A nanobody against the Oenococcus UPF0122 protein OKIT_0875

The target is UPF0122 protein OKIT_0875: MKLAEKQLSTELLAFYGPLLSDKQQDGLQAFLIDDLSVSEIAENDEISRQAVFDQLKRALDSLQEFESKLHLRENYLARRKIETQLQEKFDPRLLTTLIDLEEK

The starting nanobody, numbered sequentially along its chain, is: QVQLQESGGGLVQAGGSLRLSCAASGFTVSSYDMGWYRQAPGKEREFVAWIYRSGRTVYADSVKGRFTISRDNAKNTVYLQMNSLKPEDTAVYYCARGRGYSYRSAAYWGQGTQVTVSS

Structure prediction before any mutation:
Amino acid sequence: MKLAEKQLSTELLAFYGPLLSDKQQDGLQAFLIDDLSVSEIAENDEISRQAVFDQLKRALDSLQEFESKLHLRENYLARRKIETQLQEKFDPRLLTTLIDLEEK
Amino acid sequence: QVQLQESGGGLVQAGGSLRLSCAASGFTVSSYDMGWYRQAPGKEREFVAWIYRSGRTVYADSVKGRFTISRDNAKNTVYLQMNSLKPEDTAVYYCARGRGYSYRSAAYWGQGTQVTVSS
Repeated sequence: MKLAEKQLSTELLAFYGPLLSDKQQDGLQAFLIDDLSVSEIAENDEISRQAVFDQLKRALDSLQEFESKLHLRENYLARRKIETQLQEKFDPRLLTTLIDLEEK
Repeated sequence: QVQLQESGGGLVQAGGSLRLSCAASGFTVSSYDMGWYRQAPGKEREFVAWIYRSGRTVYADSVKGRFTISRDNAKNTVYLQMNSLKPEDTAVYYCARGRGYSYRSAAYWGQGTQVTVSS
């Protein structure tokens, strides 16, 4: 997986992870965040490499489908761009509070 | 029944070292992914270190190079060696056991042990 694809998938996991099953979330954490290989996950979980690959692929496809329908990442990036411009032009105290709430 | 008992916390000067222990009962530590989280007052619990049952270790960026997780299967115990401690490391440290596949969602927690690092 290319670095850009891994970074995108990691961001989508942050937005949509709670909509995945626990097993899917755990697999993506190991693969995307902890940088375990498919072989390492397979050994750790005592399942075949093909089962790990299939699980990861389904989880990644689900993240992309959620974004295609909900646009949470796309909308977040658009809002942050505008918020950054406002921080440069206004007293930032209220805006900083808003940004902190959105990132929780 | 699953129980995790942390020990080894205390007051230590900045730059010092401390080793936390997590004695497990009701299961074999080598059969599960295990790790440590911490929680400072008024903050959310945060990940510190993890050891997969395969032996692969992972650390939060804030502790890499200073903390080491390990296990002793004969004693059924997991350790966190904390070196070069900073006041920012002050927190209650919790031992955790994973759900059997990976650490994303800890399934069991200990009662915690307080670590206080003075400047």

No experiment stands behind the structures or affinity outcomes described here; all are predictions.

The first trial makes Asp33Ser + Ser54Thr + Ser102Arg, and predicted affinity rises. The starting nanobody cannot be placed reliably on the target, but this variant can. In CDR3, Arg102 hydrogen-bonds to the backbone of target Asn44 and Asp45 and forms a salt bridge with Glu46. Thr54 in CDR2 rests against target Glu43 and Asn44, while Ser33 in CDR1 only grazes Asn44. Losing a negative charge and adding a positive one plausibly suits this acidic surface, though no mutation can be credited alone. The variant becomes the parent sequence.

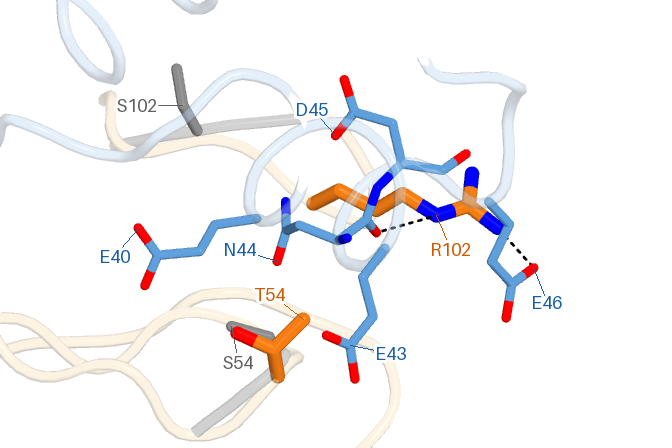
Ser102Arg and Ser54Thr near target Glu43, Asn44, Asp45 and Glu46, with the old binder superimposed on the new pose (old side chains gray, new orange, target residues blue). The close-ups each come from a single predicted structure, whose polar contacts are dashed; some don't hold up in repeat predictions, and the text doesn't count them.

With Arg102Tyr + Tyr103Pro in CDR3, predicted affinity rises again. Binder Tyr103 had lain against target Asp26 and Asp45, hydrogen-bonding to the latter. Tyr102 now takes over those contacts and also reaches target Ala30, while Pro103 makes no lasting contact. The tyrosine's role seems to move one position along, at the cost of the arginine's salt bridge. Both mutations are kept.

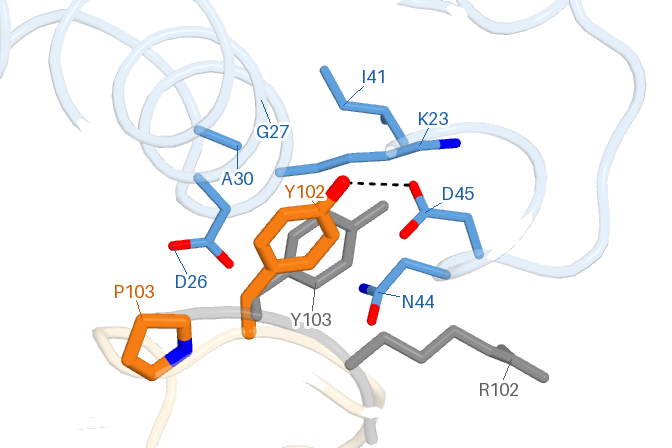
Arg102Tyr and Tyr103Pro beside target Asp26, Ala30 and Asp45.

Val58Leu, in CDR2, makes predicted affinity fall sharply. Either side chain touches target Asp34, but with leucine the nanobody shifts position. The longer, differently branched side chain may not fit the original arrangement, and Val58 stays.

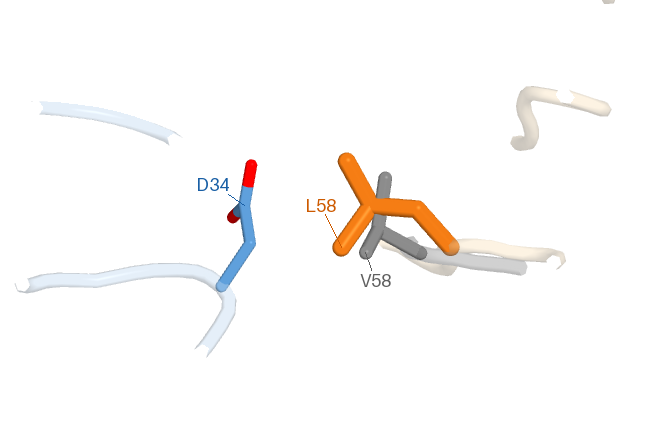
Val58Leu next to target Asp34.

The next trial is Arg99Ile in CDR3, and predicted affinity falls steeply. The variant has no dependable binding geometry, yet binder Arg99 had no persistent target contact, so direct interactions do not explain the loss. The arginine, which is retained, might support the loop's shape or supply useful positive charge.

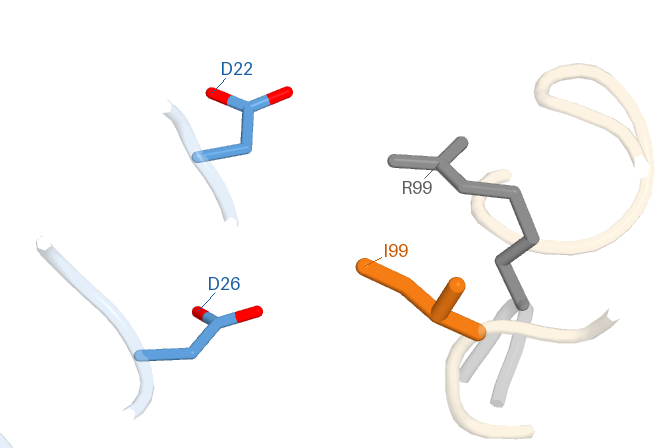
Arg99Ile overlaid on the earlier pose, with target Asp22 and Asp26.

For Ser33Asn + Thr54Ser + Tyr102Ser, predicted affinity falls. Binder Asn33 still only brushes target Asn44, and Ser54 loses threonine's packing against target Glu43 and Asn44. Ser102 exchanges tyrosine's broader contacts for a hydrogen bond to target Asp26. Elsewhere, binder Arg53 loses its bond to the target's Glu43 backbone, although Pro103 gains contact with target Asp26 and Arg104 pairs with target Asp34. Reduced packing is a possible cause, and the parent sequence stands.

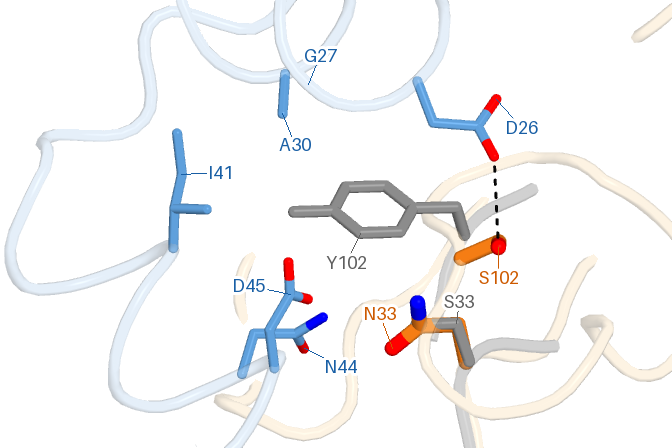
Tyr102Ser and Ser33Asn with target Asp26, Ala30, Asn44 and Asp45.

Ser33Gly follows, and predicted affinity rises. This CDR1 serine had only a glancing contact with target Asn44, and glycine holds none, so no new contact accounts for the gain. Removing the side chain may give neighbouring residues room or relax the backbone. Gly33 joins the parent sequence.

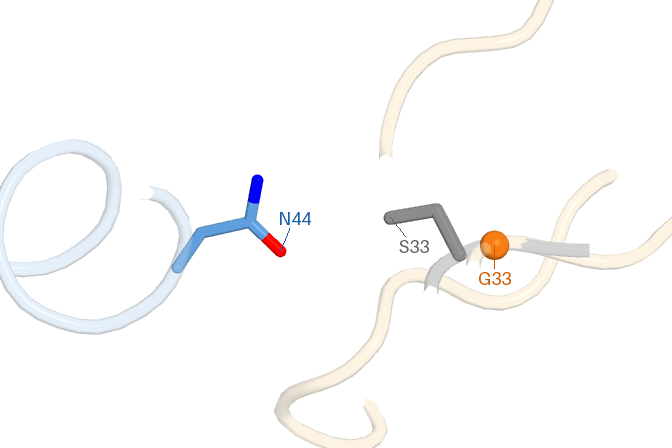
Ser33Gly near target Asn44.

Arg53Tyr + Val58Ile + Arg104Asn brings a large fall in predicted affinity. In the parent sequence, Arg53 in CDR2 hydrogen-bonds to the backbone of target Glu43 and Asn44, Val58 meets target Asp34, and Arg104 in CDR3 forms salt bridges with target Asp22 and Asp26. The variant cannot be positioned with confidence and is discarded. Removing two arginines from an acidic interface is a likely reason, but the three effects cannot be separated.

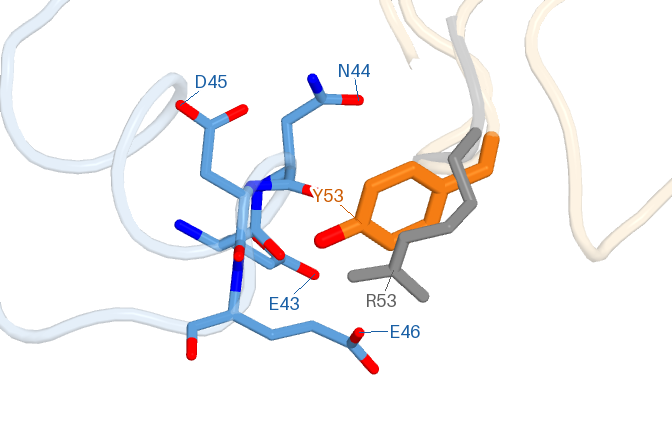
Arg53Tyr overlaid on the earlier pose, with target Glu43, Asn44 and Glu46.

When Tyr102Ile is tried, predicted affinity falls sharply. Isoleucine still touches target Asp26 but loses Ala30 and Asp45, and it has no hydroxyl to offer a carboxylate. Binder Tyr52 and Tyr101 find new packing, yet Tyr101 loses its hydrogen bond to target Glu46, and Arg104 its salt bridge to target Asp22. A purely nonpolar side chain appears ill suited here, so Tyr102 remains.

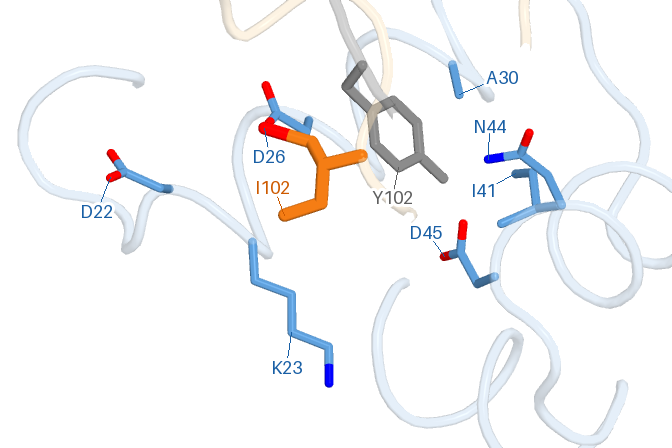
Tyr102Ile among target Asp22, Asp26, Ala30 and Asp45.

With Tyr102Arg, predicted affinity also falls a long way. The arginine forms a salt bridge with target Asp45, but contact with target Ala30 disappears, and binder Arg104 loses its salt bridges to target Asp22 and Asp26. Although arginine at 102 was part of the first improvement, it compares poorly with tyrosine here and is dropped. A new charge pair apparently cannot repay the disturbance of existing ones.

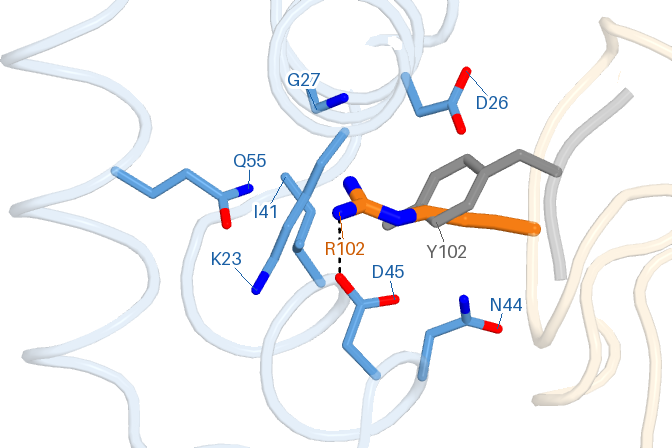
Tyr102Arg with target Asp26, Asn44 and Asp45.

The combination Tyr52Phe + Arg53Ser + Tyr101Val makes predicted affinity fall steeply. It removes the CDR2 hydroxyl through which Tyr52 bonds to target Asp34, the Arg53 side chain that reaches the target backbone, and the CDR3 tyrosine that covers target Asn44 and Asp45 and bonds to Glu46. No reliable complex emerges, perhaps because so much hydrogen bonding goes at once. None of the three is kept.

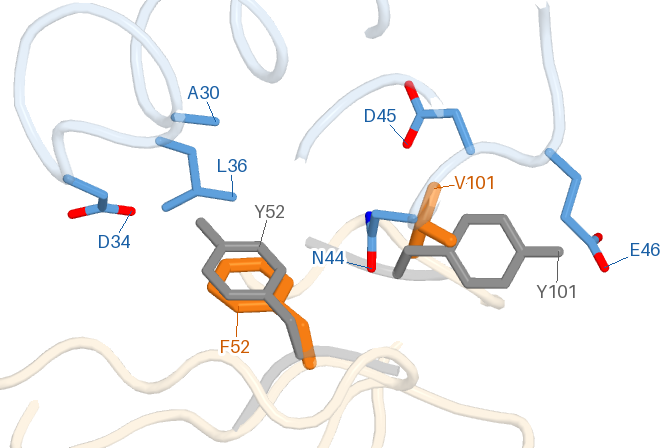
Tyr52Phe and Tyr101Val overlaid on the earlier pose, with target Asp34, Leu36, Asn44, Asp45 and Glu46.

After Arg53Thr + Thr54Arg + Arg56Asn, all in CDR2, predicted affinity falls heavily. Besides altering the residues facing target Glu43 and Asn44, this removes binder Arg56, which bonds to the target's Asp34 backbone, lies against Leu36 and pairs with Glu40. The nanobody's placement becomes uncertain, suggesting that an arginine at 54 cannot substitute for those at 53 and 56. The parent sequence is unchanged.

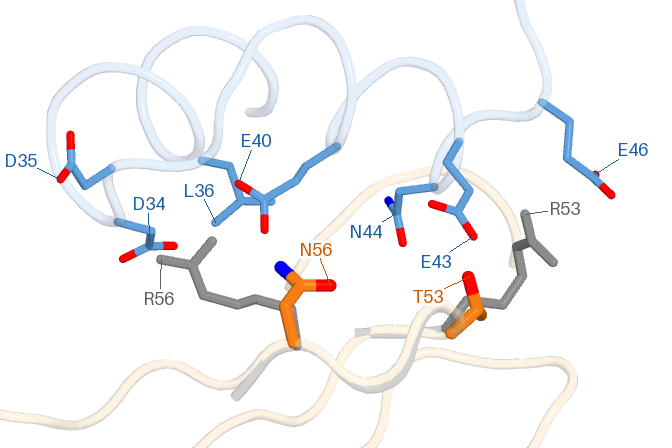
Arg53Thr and Arg56Asn overlaid on the earlier pose, with target Asp34, Leu36, Glu40, Glu43 and Asn44.

The next trial makes Tyr102Thr, and predicted affinity rises. Threonine gives up target Ala30 and Asp45, instead hydrogen-bonding to Asp26 and fitting against Asp26 and Gln29. Binder Thr54 gains hydrogen bonds to target Asn44 and Tyr52 gains packing on target Asp34, though Tyr101 loses its bond to target Glu46. Threonine may work by combining the hydroxyl that isoleucine lacks with a methyl group that serine lacks. It is carried forward.

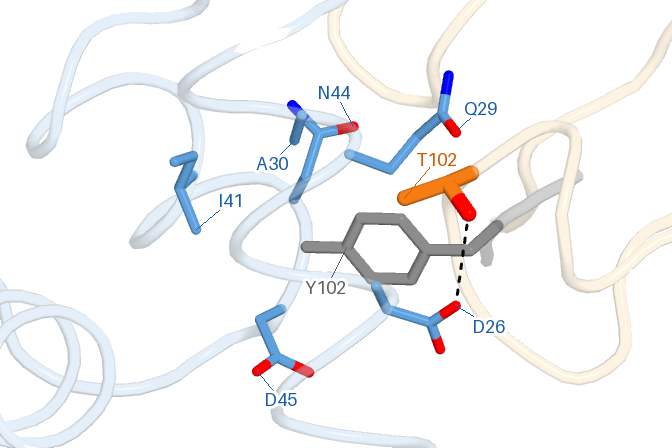
Tyr102Thr beside target Asp26, Gln29, Ala30 and Asp45.

Tyr101Arg, one position earlier in CDR3, produces a sharp fall in predicted affinity. The tyrosine now spans target Asp26, Ile41, Asn44 and Asp45. Arginine keeps only Ile41 and Asp45, forming a salt bridge with the latter, while binder Tyr52 loses its packing on target Asn44 and Thr54 its hydrogen bonds there. Charge seems a poor replacement for the ring's broad surface, and Tyr101 stays.

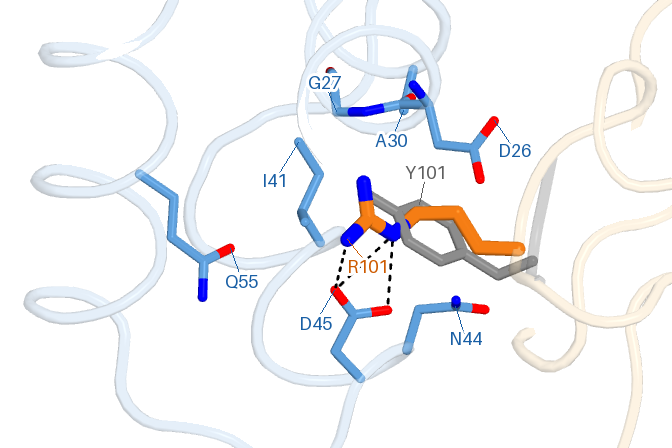
Tyr101Arg among target Asp26, Ile41, Asn44 and Asp45.

With Tyr101Asn, predicted affinity falls, though less severely. Asparagine hydrogen-bonds to target Asp45 and the Asn44 backbone but does not reach Asp26 or Ile41. Again, added polar bonds appear not to compensate for lost packing, and the mutation is set aside.

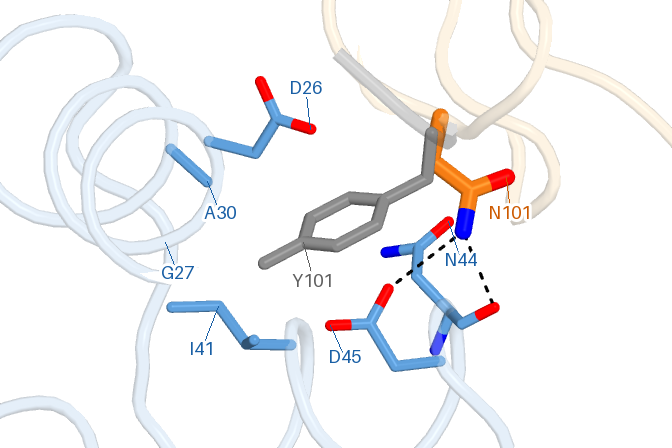
Tyr101Asn with target Asp26, Ile41, Asn44 and Asp45.

For Arg53Tyr + Thr102Arg, predicted affinity falls steeply. The pair removes the Arg53 side chain, with its bonds to the target backbone and salt bridge to target Glu46, and the Thr102 hydroxyl beside target Asp26. No trustworthy binding geometry remains. Either mutation could be responsible, and neither is adopted.

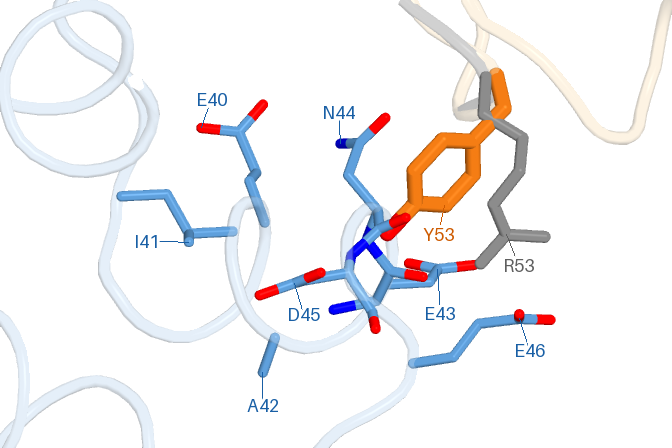
Arg53Tyr overlaid on the earlier pose, near target Glu43, Asn44 and Glu46.

Arg53His is tried alone, and predicted affinity falls sharply. Histidine preserves hydrogen bonds and packing with target Asn44 but loses the Glu43 backbone bond and the Glu46 salt bridge. Being shorter and mostly uncharged, it probably cannot span this end of the target helix as arginine does. Arg53 is retained.

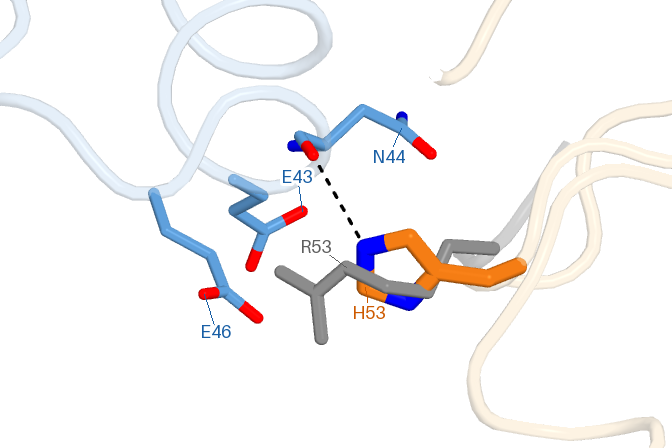
Arg53His beside target Glu43, Asn44 and Glu46.

The best design overall carries Asp33Gly + Ser54Thr + Ser102Thr + Tyr103Pro, with predicted affinity far above that of the start: QVQLQESGGGLVQAGGSLRLSCAASGFTVSSYGMGWYRQAPGKEREFVAWIYRTGRTVYADSVKGRFTISRDNAKNTVYLQMNSLKPEDTAVYYCARGRGYTPRSAAYWGQGTQVTVSS

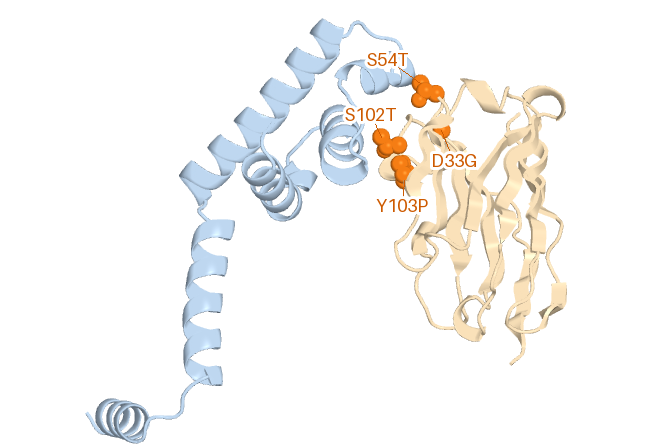
The whole final complex, with the target pale blue, the binder pale orange and side chains that differ from the start as orange spheres.

The predictions favor a binder that meets this acidic surface through CDR2 and CDR3, with precisely placed arginines. Binder Arg53 engages the target's Glu43 and Asn44 backbone and Glu46, Arg56 pairs with target Glu40, and Arg104 with target Asp22 and Asp26. Of these, only Arg53 is tested alone. Binder position 101 favors a broad aromatic side chain across target Asp26, Ile41, Asn44 and Asp45, and position 102 a hydroxyl with some packing surface, preferably threonine. Binder Tyr52 and Val58 cover target Asp34, while Thr54 bonds to target Asn44. Glycine at 33 and arginine at 99 are also preferred, despite lacking lasting target contacts.

The predictions argue against removing the established arginines, lengthening position 58 to leucine, placing isoleucine at 102, or trading the ring at 101 for polar bonds. They also discourage adding positive charge indiscriminately: arginine at 101 or 102 can pair with target Asp45 while predicted affinity falls sharply.